Designing a nanobody against bacterial ClpS

The target is the ATP-dependent Clp protease adapter protein ClpS: MTTPVATEQTQVEPTGAELGAEDRPWQTVVWNDPVNLMSYVTYVFQKLFGYSRDHATKLMLDVHHKGRAIVSSGSKEKVEADVTRLHAAGLWATMEQP

The starting nanobody, numbered sequentially rather than by an antibody scheme: QVQLVESGGGLVQPGGSLRLSCAASGFTISSYVMGWFRQDPGKEREFVAALLVRVGRTAYADSVKGRFTISRDNAKNTLYLQMNNPKPEDTAVYYCARIWAFRGGRGYAEADYWGQGTQVTVSS

Computed backbone of the complex, before any changes:
Amino acid sequence: MTTPVATEQTQVEPTGAELGAEDRPWQTVVWNDPVNLMSYVTYVFQKLFGYSRDHATKLMLDVHHKGRAIVSSGSKEKVEADVTRLHAAGLWATMEQP
Amino acid sequence: QVQLVESGGGLVQPGGSLRLSCAASGFTISSYVMGWFRQDPGKEREFVAALLVRVGRTAYADSVKGRFTISRDNAKNTLYLQMNNPKPEDTAVYYCARIWAFRGGRGYAEADYWGQGTQVTVSS
Repeated sequence: MTTPVATEQTQVEPTGAELGAEDRPWQTVVWNDPVNLMSYVTYVFQKLFGYSRDHATKLMLDVHHKGRAIVSSGSKEKVEADVTRLHAAGLWATMEQP
Repeated sequence: QVQLVESGGGLVQPGGSLRLSCAASGFTISSYVMGWFRQDPGKEREFVAALLVRVGRTAYADSVKGRFTISRDNAKNTLYLQMNNPKPEDTAVYYCARIWAFRGGRGYAEADYWGQGTQVTVSS
């Protein structure tokens, strides 16, 4: 039986409680954009991240009213992928590490 | 390590054209918002243009709209600024940058990485 443990030995740093510089969470930021409709932005957040309509709507309203929202977080690789998908959907997205 | 290296600056006559290049290494520009800024001595850096590299969406400062075009060559990991019909007020050091903050397409952006800059001088 093959288990999905094939990659844990290649990721020696860290598995949970400890944070070094490379382990601090990255954040995906979406910026306000006068071209995209609010309903489209809500849809993209639901489609890409699986958020409820209420949660996606709150994030969209933050983008619209506050100029930006943090829409996901995690490893550098996860956030790079999130940013890439947001760019493919035509949204202005960046990544940052607090 | 992230590096941005600008080239292509120099002297240009008003009404002429010049193309700036920015070779990026240490990351793939297609995953980022990239931009150009410029700076007069003693002043703060000024936003010029931004590109949502993957899909080609652009934003420009009002002062350069219709004259400058930001573009890229993803295969070369290189960003460009085509400067058409430059004016004496476009004289500045031009910087390539990776943008981490961007406000609504209205001339405000902040960058986390910068090139060393290339001088553009538009003769009067």

All structures and binding effects described here are computed predictions, not measurements.

Q: Round 1 makes the replacements V33I+F102Y in the starting nanobody. V33 in CDR1 and F102 in CDR3 both rest against the target's W92. How does the design fare?

A: The modelled interface improves greatly, and this variant becomes the reference, the best design so far and the basis for further replacements. I33 stays on ClpS W92, while Y102 meets both W92 and W31. The pose shifts: the binder's A50 reaches W92, and its R57 trades a salt bridge with target D33 for a hydrogen bond to N36. The larger side chains may fit the tryptophans more fully, though neither can be credited alone.

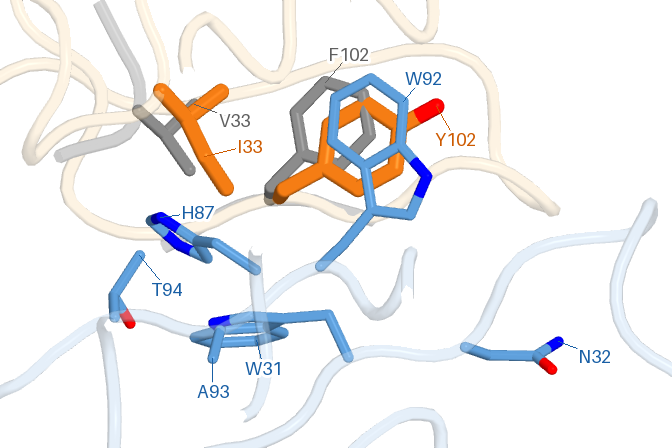
V33I+F102Y near ClpS W31 and W92, with old side chains gray, new ones orange and target residues blue. Each close-up shows one of several predicted models, with close polar atoms joined by dashes; a bond that most other predictions lack is treated as absent in the text.

Q: Round 2 tries Y102D+R103P in CDR3. Y102 lies against the target's W31 and W92, and R103 against W31. What follows?

A: The modelled interface deteriorates sharply, and no reliable pose emerges. Aspartate puts a charge where a ring meets two tryptophans, and proline restricts the loop's backbone, so either could be responsible.

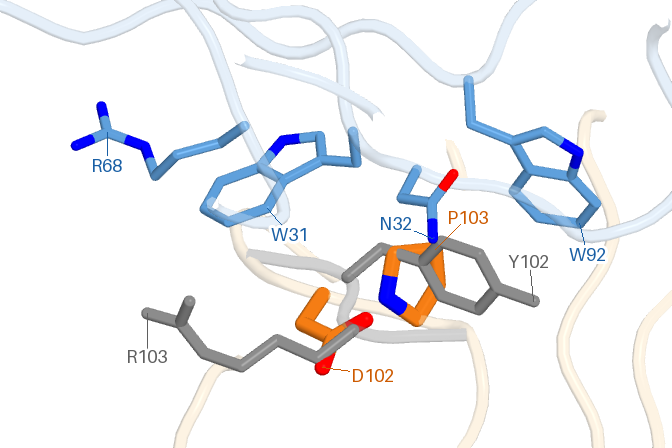
Y102D+R103P overlaid on the reference pose, beside ClpS W31 and W92.

Q: In CDR2, L51 only grazes the target's W92, whereas L52 sits against H87, G90 and W92. What does L51I+L52T do in round 3?

A: It causes a large deterioration in the modelled interface, leaving the nanobody's placement uncertain. Small, polar threonine probably cannot fill the space of L52, although the change at position 51 may also matter.

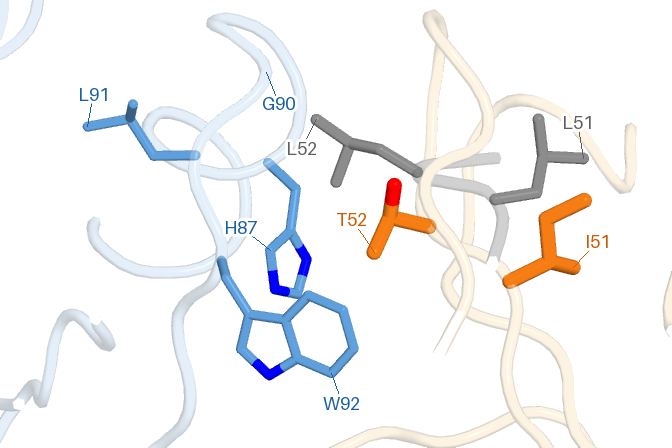
L51I+L52T with ClpS H87, G90, L91 and W92.

Q: Round 4 changes only L51, with its marginal contact to ClpS W92. How does L51R compare with the reference?

A: The modelled interface deteriorates badly. R51 finds no lasting partner, and the pose shifts. The binder's R54 loses target H87 and A88, although V55 gains H87 and R57 regains W92 and the D33 salt bridge. L51 may therefore support the shape of CDR2 despite hardly touching ClpS.

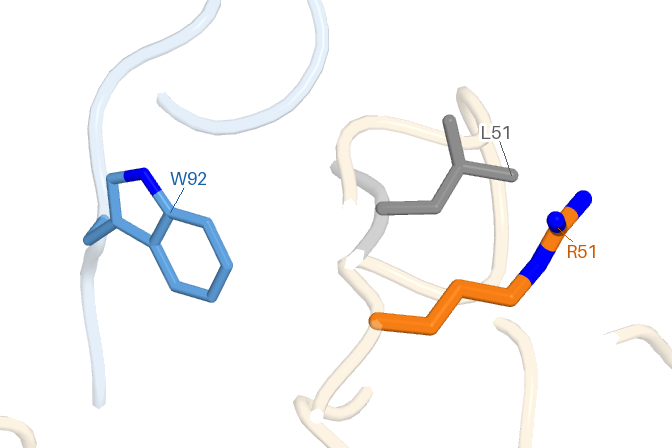
L51R beside ClpS W92.

Q: W100 in CDR3 forms a backbone hydrogen bond to the target's T94. What comes of W100F in round 5?

A: The modelled interface improves, and W100F joins the reference. The backbone bond persists while the pose shifts. The smaller ring may let the loop settle differently, but the contacts do not explain the gain.

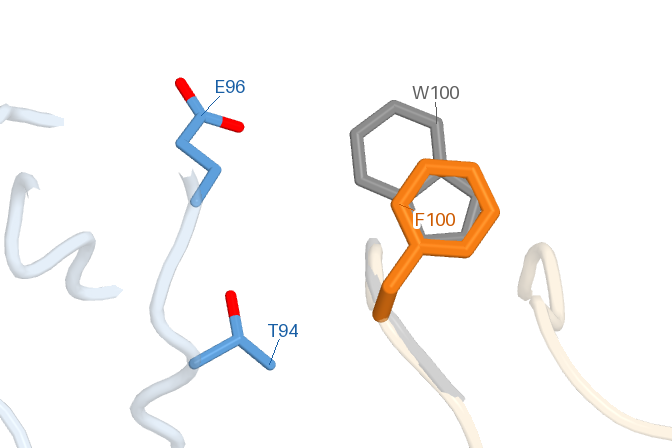
W100F near ClpS T94 and E96.

Q: Round 6 introduces S31G+A101G. S31 in CDR1 brushes the target's V83 and H87, and A101 in CDR3 rests on W31. What is the effect?

A: A steep deterioration of the modelled interface follows. G31 keeps the same faint contacts, but G101 now scarcely reaches ClpS W31. Losing the alanine methyl group is a plausible cause, and the glycines may also loosen their loops.

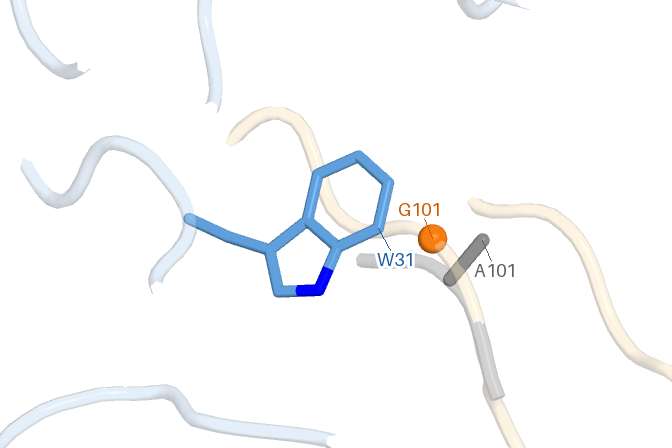
A101G beside ClpS W31.

Q: The binder's A50 and A101 lie against target W92 and W31, respectively. How does A50Y+A101I turn out in round 7?

A: The modelled interface deteriorates severely, with no dependable pose. One or both alanines probably occupy spaces too tight for a bulky side chain.

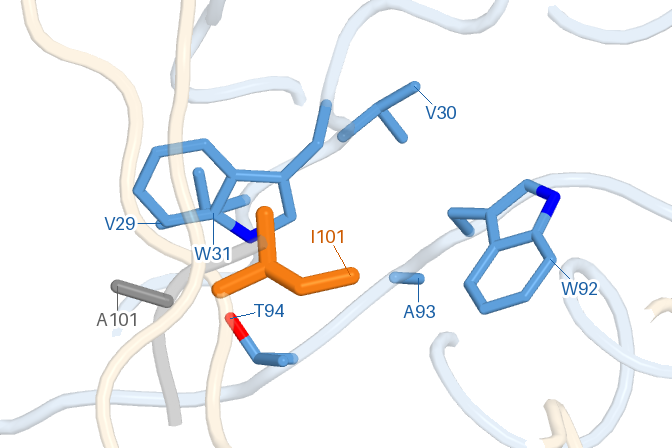
A101I overlaid on the reference pose, near ClpS W31, W92 and T94.

Q: Round 8 makes the single replacement V55D in CDR2, where valine contacts the target's A88. What happens?

A: Here the modelled interface deteriorates greatly, and the nanobody cannot be placed with confidence. The likely cost is drawing a carboxylate out of water next to an alanine that cannot offset its charge.

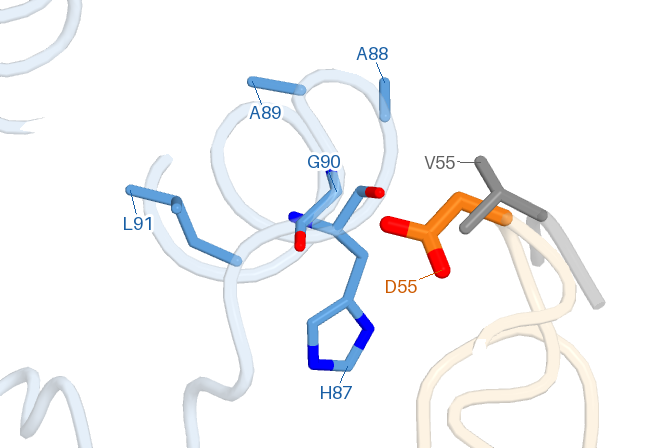
V55D overlaid on the reference pose, near ClpS H87, A88 and G90.

Q: Round 9 tests L52V+R57Q. L52 touches ClpS H87, G90 and W92, while R57 hydrogen bonds to N36 and the backbone of G90, and also leans on G90. What is the result?

A: The result is a major deterioration of the modelled interface, without a trustworthy pose. Both side chains become shorter, so valine may leave a gap and glutamine may fall short of arginine's partners. Their effects cannot be separated.

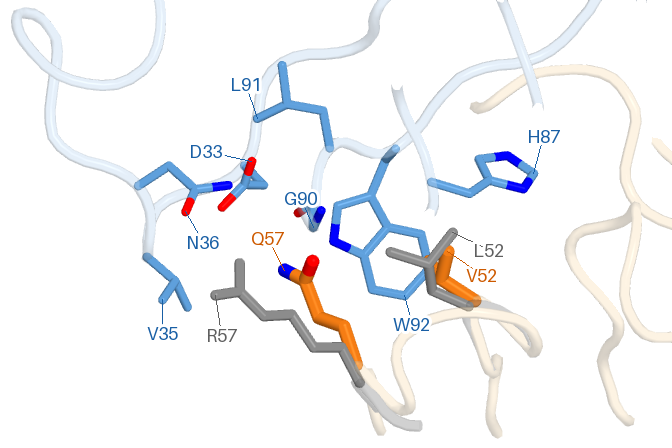
L52V+R57Q overlaid on the reference pose, with ClpS D33, N36, H87, G90 and W92.

Q: In CDR2, R54 lies along the target's helical residues T84, H87 and A88, and T58 skims W92. How does R54L+T58A fare in round 10?

A: The modelled interface improves, and both replacements enter the reference. L54 keeps ClpS H87 and A88, and A58 remains peripheral. The binder's L52 adds target L91, while R57 stops packing against G90. Leucine may suit this helix by offering a nonpolar surface without a charge, though T58A could contribute.

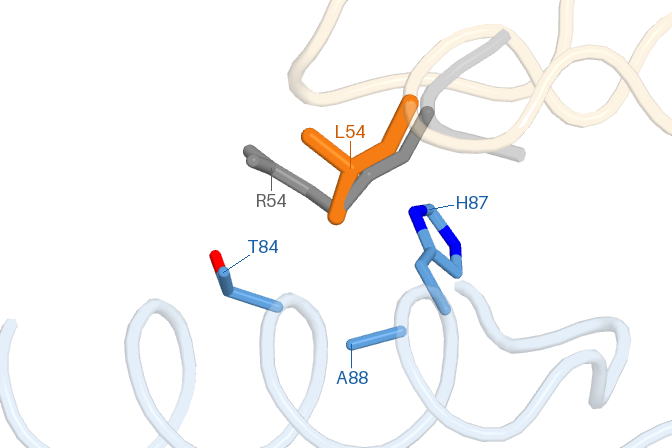
R54L with ClpS T84, H87 and A88.

Q: Round 11 combines V55A+A59M in CDR2. V55 contacts the target's A88, and A59 its W92. Which way does the design move?

A: The modelled interface deteriorates. M59 reaches ClpS P34 as well as W92, but A55 loses A88 and only brushes H87 and G90. The added reach may fail to repay the lost helix contact, or methionine may itself fit poorly.

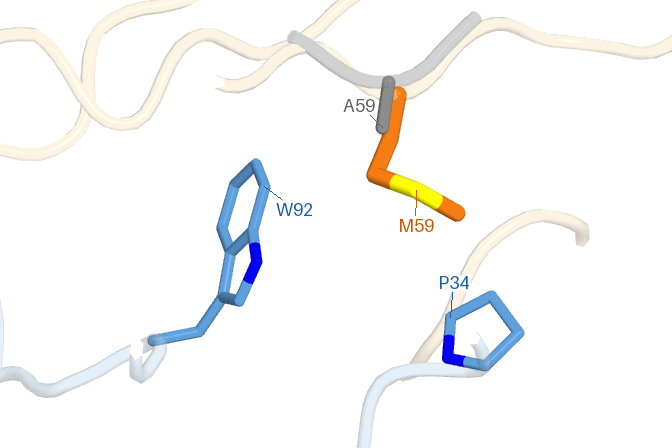
A59M near ClpS P34 and W92.

Q: The binder's I33 sits against target W92. What does round 12 show for I33H?

A: The modelled interface deteriorates sharply, and no convincing pose is found. A flat, polar imidazole seems a poor substitute for a branched hydrocarbon against this tryptophan.

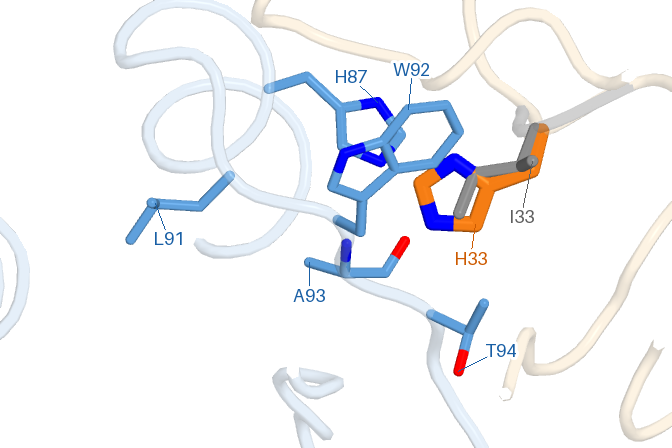
I33H overlaid on the reference pose, near ClpS H87, W92 and T94.

Q: Round 13 brings L54V+G105R. L54 rests on the target's H87 and A88, and G105 in CDR3 just reaches P34. How does the pair perform?

A: With this pair, the modelled interface deteriorates. V54 retains ClpS H87 but loses A88, while R105 meets N32. Valine may be too short to span both helix residues, although replacing a flexible loop glycine could also carry a cost.

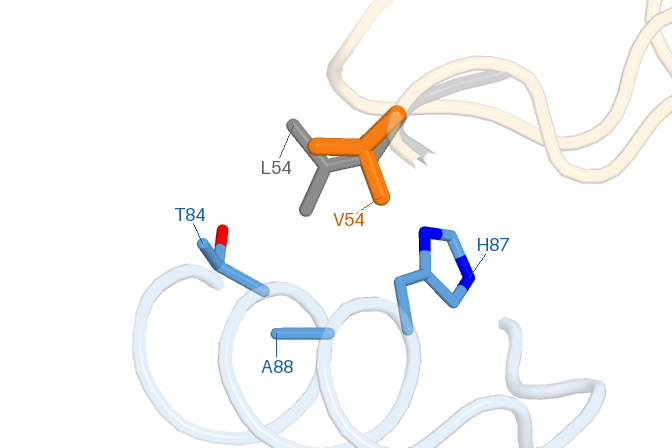
L54V with ClpS T84, H87 and A88.

Q: I99 in CDR3 has only a glancing contact with the target's T94. What follows from I99T in round 14?

A: The modelled interface deteriorates greatly. T99 touches ClpS T94 just as lightly, so the contacts offer no explanation. Isoleucine may help hold CDR3 in shape from within the nanobody.

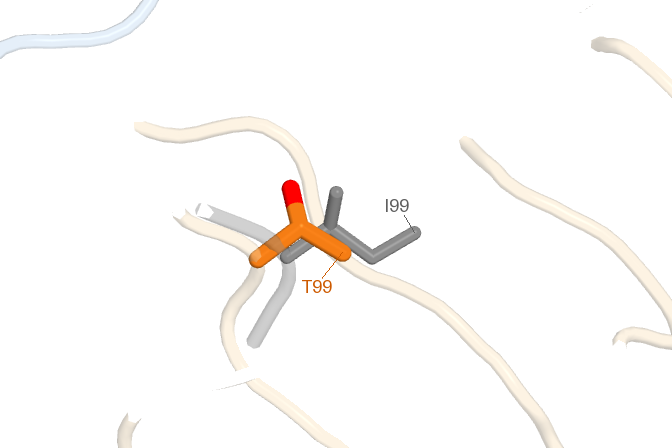
I99T, with no target residue close enough to be drawn.

Q: Round 15 applies I33F+A58R. I33 presses on the target's W92, which A58 hardly reaches. What is the outcome?

A: The modelled interface suffers a large deterioration, and the pose is unresolved. Together with I33H, this suggests that a ring fits poorly at binder position 33, but the new arginine may share the blame.

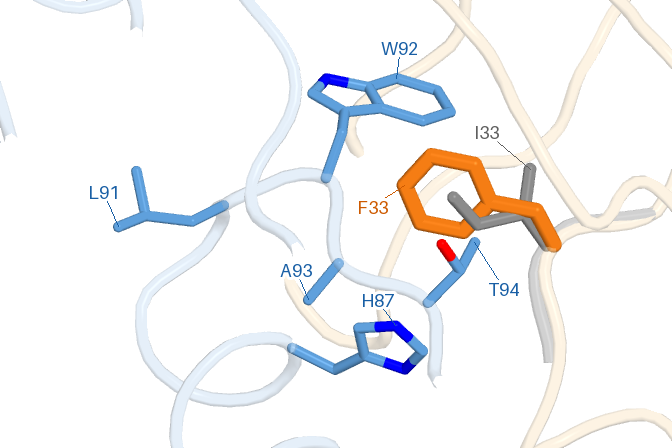
I33F overlaid on the reference pose, near ClpS H87, W92 and T94.

Q: In CDR3, R103 lies against the target's W31, while G104 has no consistent contact with ClpS. What does R103S+G104M do in round 16?

A: It makes the modelled interface deteriorate. M104 picks up target P34, but S103 has no stable partner. Arginine's long side chain on W31 may be worth more than the new contact, or the loop may need its glycine.

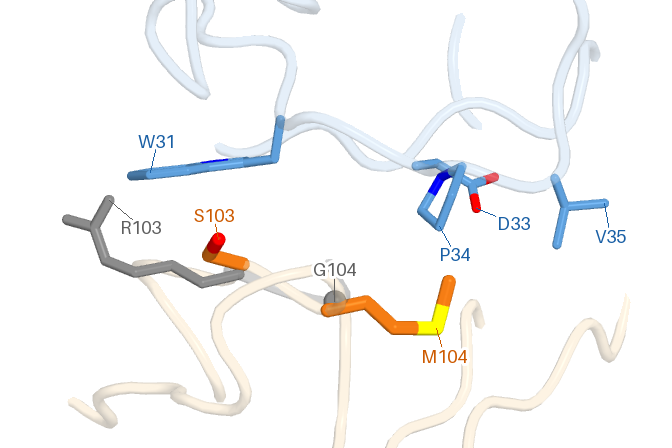
R103S+G104M near ClpS W31, D33 and P34.

Q: Round 17 tries S31V in CDR1, where serine lightly touches the target's V83 and H87. How does it compare?

A: The modelled interface deteriorates. V31 makes only faint contacts, now with ClpS T84 and H87. These do not clearly explain the loss, though a small polar group may suit this edge of the site.

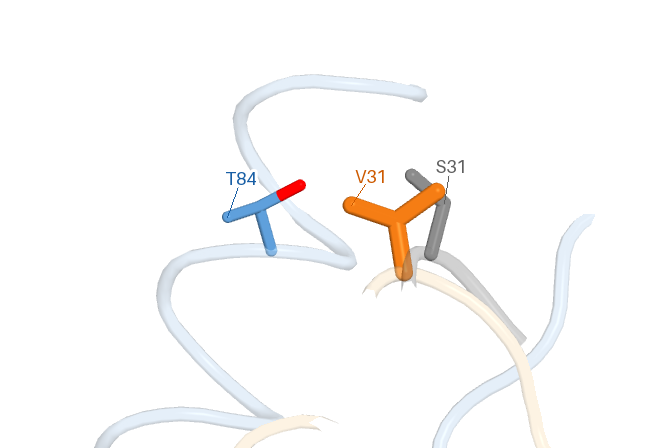
S31V beside ClpS T84.

Q: Round 18 makes F100W, restoring the starting residue at a position whose backbone hydrogen bonds to target T94. What happens?

A: The modelled interface is essentially unchanged, and the reference keeps F100. W100 makes the same backbone bond, which probably explains why either ring serves. The advantage of phenylalanine in round 5 may depend on the surrounding sequence.

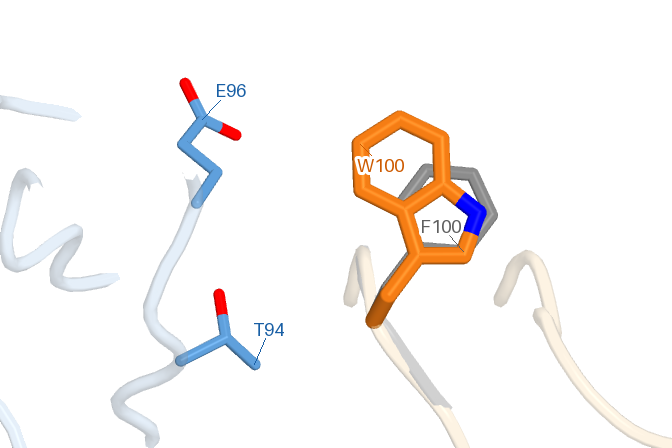
F100W near ClpS T94 and E96.

The best design overall carries V33I+R54L+T58A+W100F+F102Y: QVQLVESGGGLVQPGGSLRLSCAASGFTISSYIMGWFRQDPGKEREFVAALLVLVGRAAYADSVKGRFTISRDNAKNTLYLQMNNPKPEDTAVYYCARIFAYRGGRGYAEADYWGQGTQVTVSS

Its modelled interface is confidently placed and greatly improved over the start. In this model, the binder's R57 forms the salt bridge to ClpS D33 alongside its hydrogen bonds to N36 and the G90 backbone.

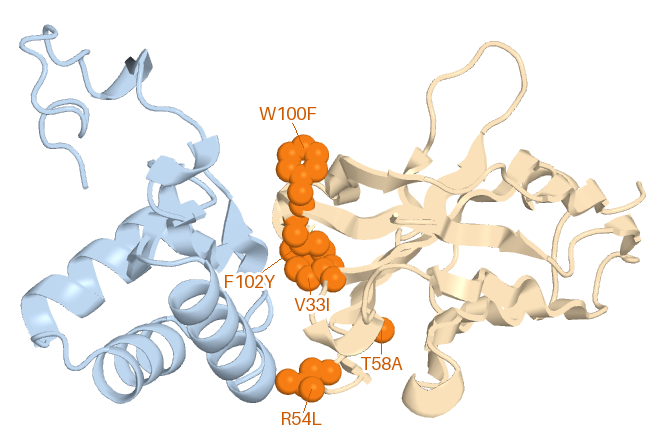
The final complex, with ClpS pale blue, the nanobody pale orange and side chains that differ from the start as orange spheres.

The predictions favor a binder that closely covers the target's W31 and W92. On the nanobody, that means aliphatic I33, leucine at 52 and small alanines at 50 and 59 around W92, with A101 and a long R103 on W31 and aromatic Y102 spanning both. Against the ClpS helix at H87 and A88, they favor nonpolar side chains with enough reach, as in the binder's L54 and V55. Polar anchoring comes from its R57 and from the backbone at position 100, where either phenylalanine or tryptophan serves in the final setting.

The predictions disfavor histidine at binder position 33, a negative charge at 55 and valine at 31. Paired replacements also caution, less conclusively, against shortening 52, 57 or 103, enlarging the contact alanines, or trading existing packing for new contacts at the target's N32 and P34. The nanobody's L51 and I99 are best kept hydrophobic, even though they scarcely meet ClpS.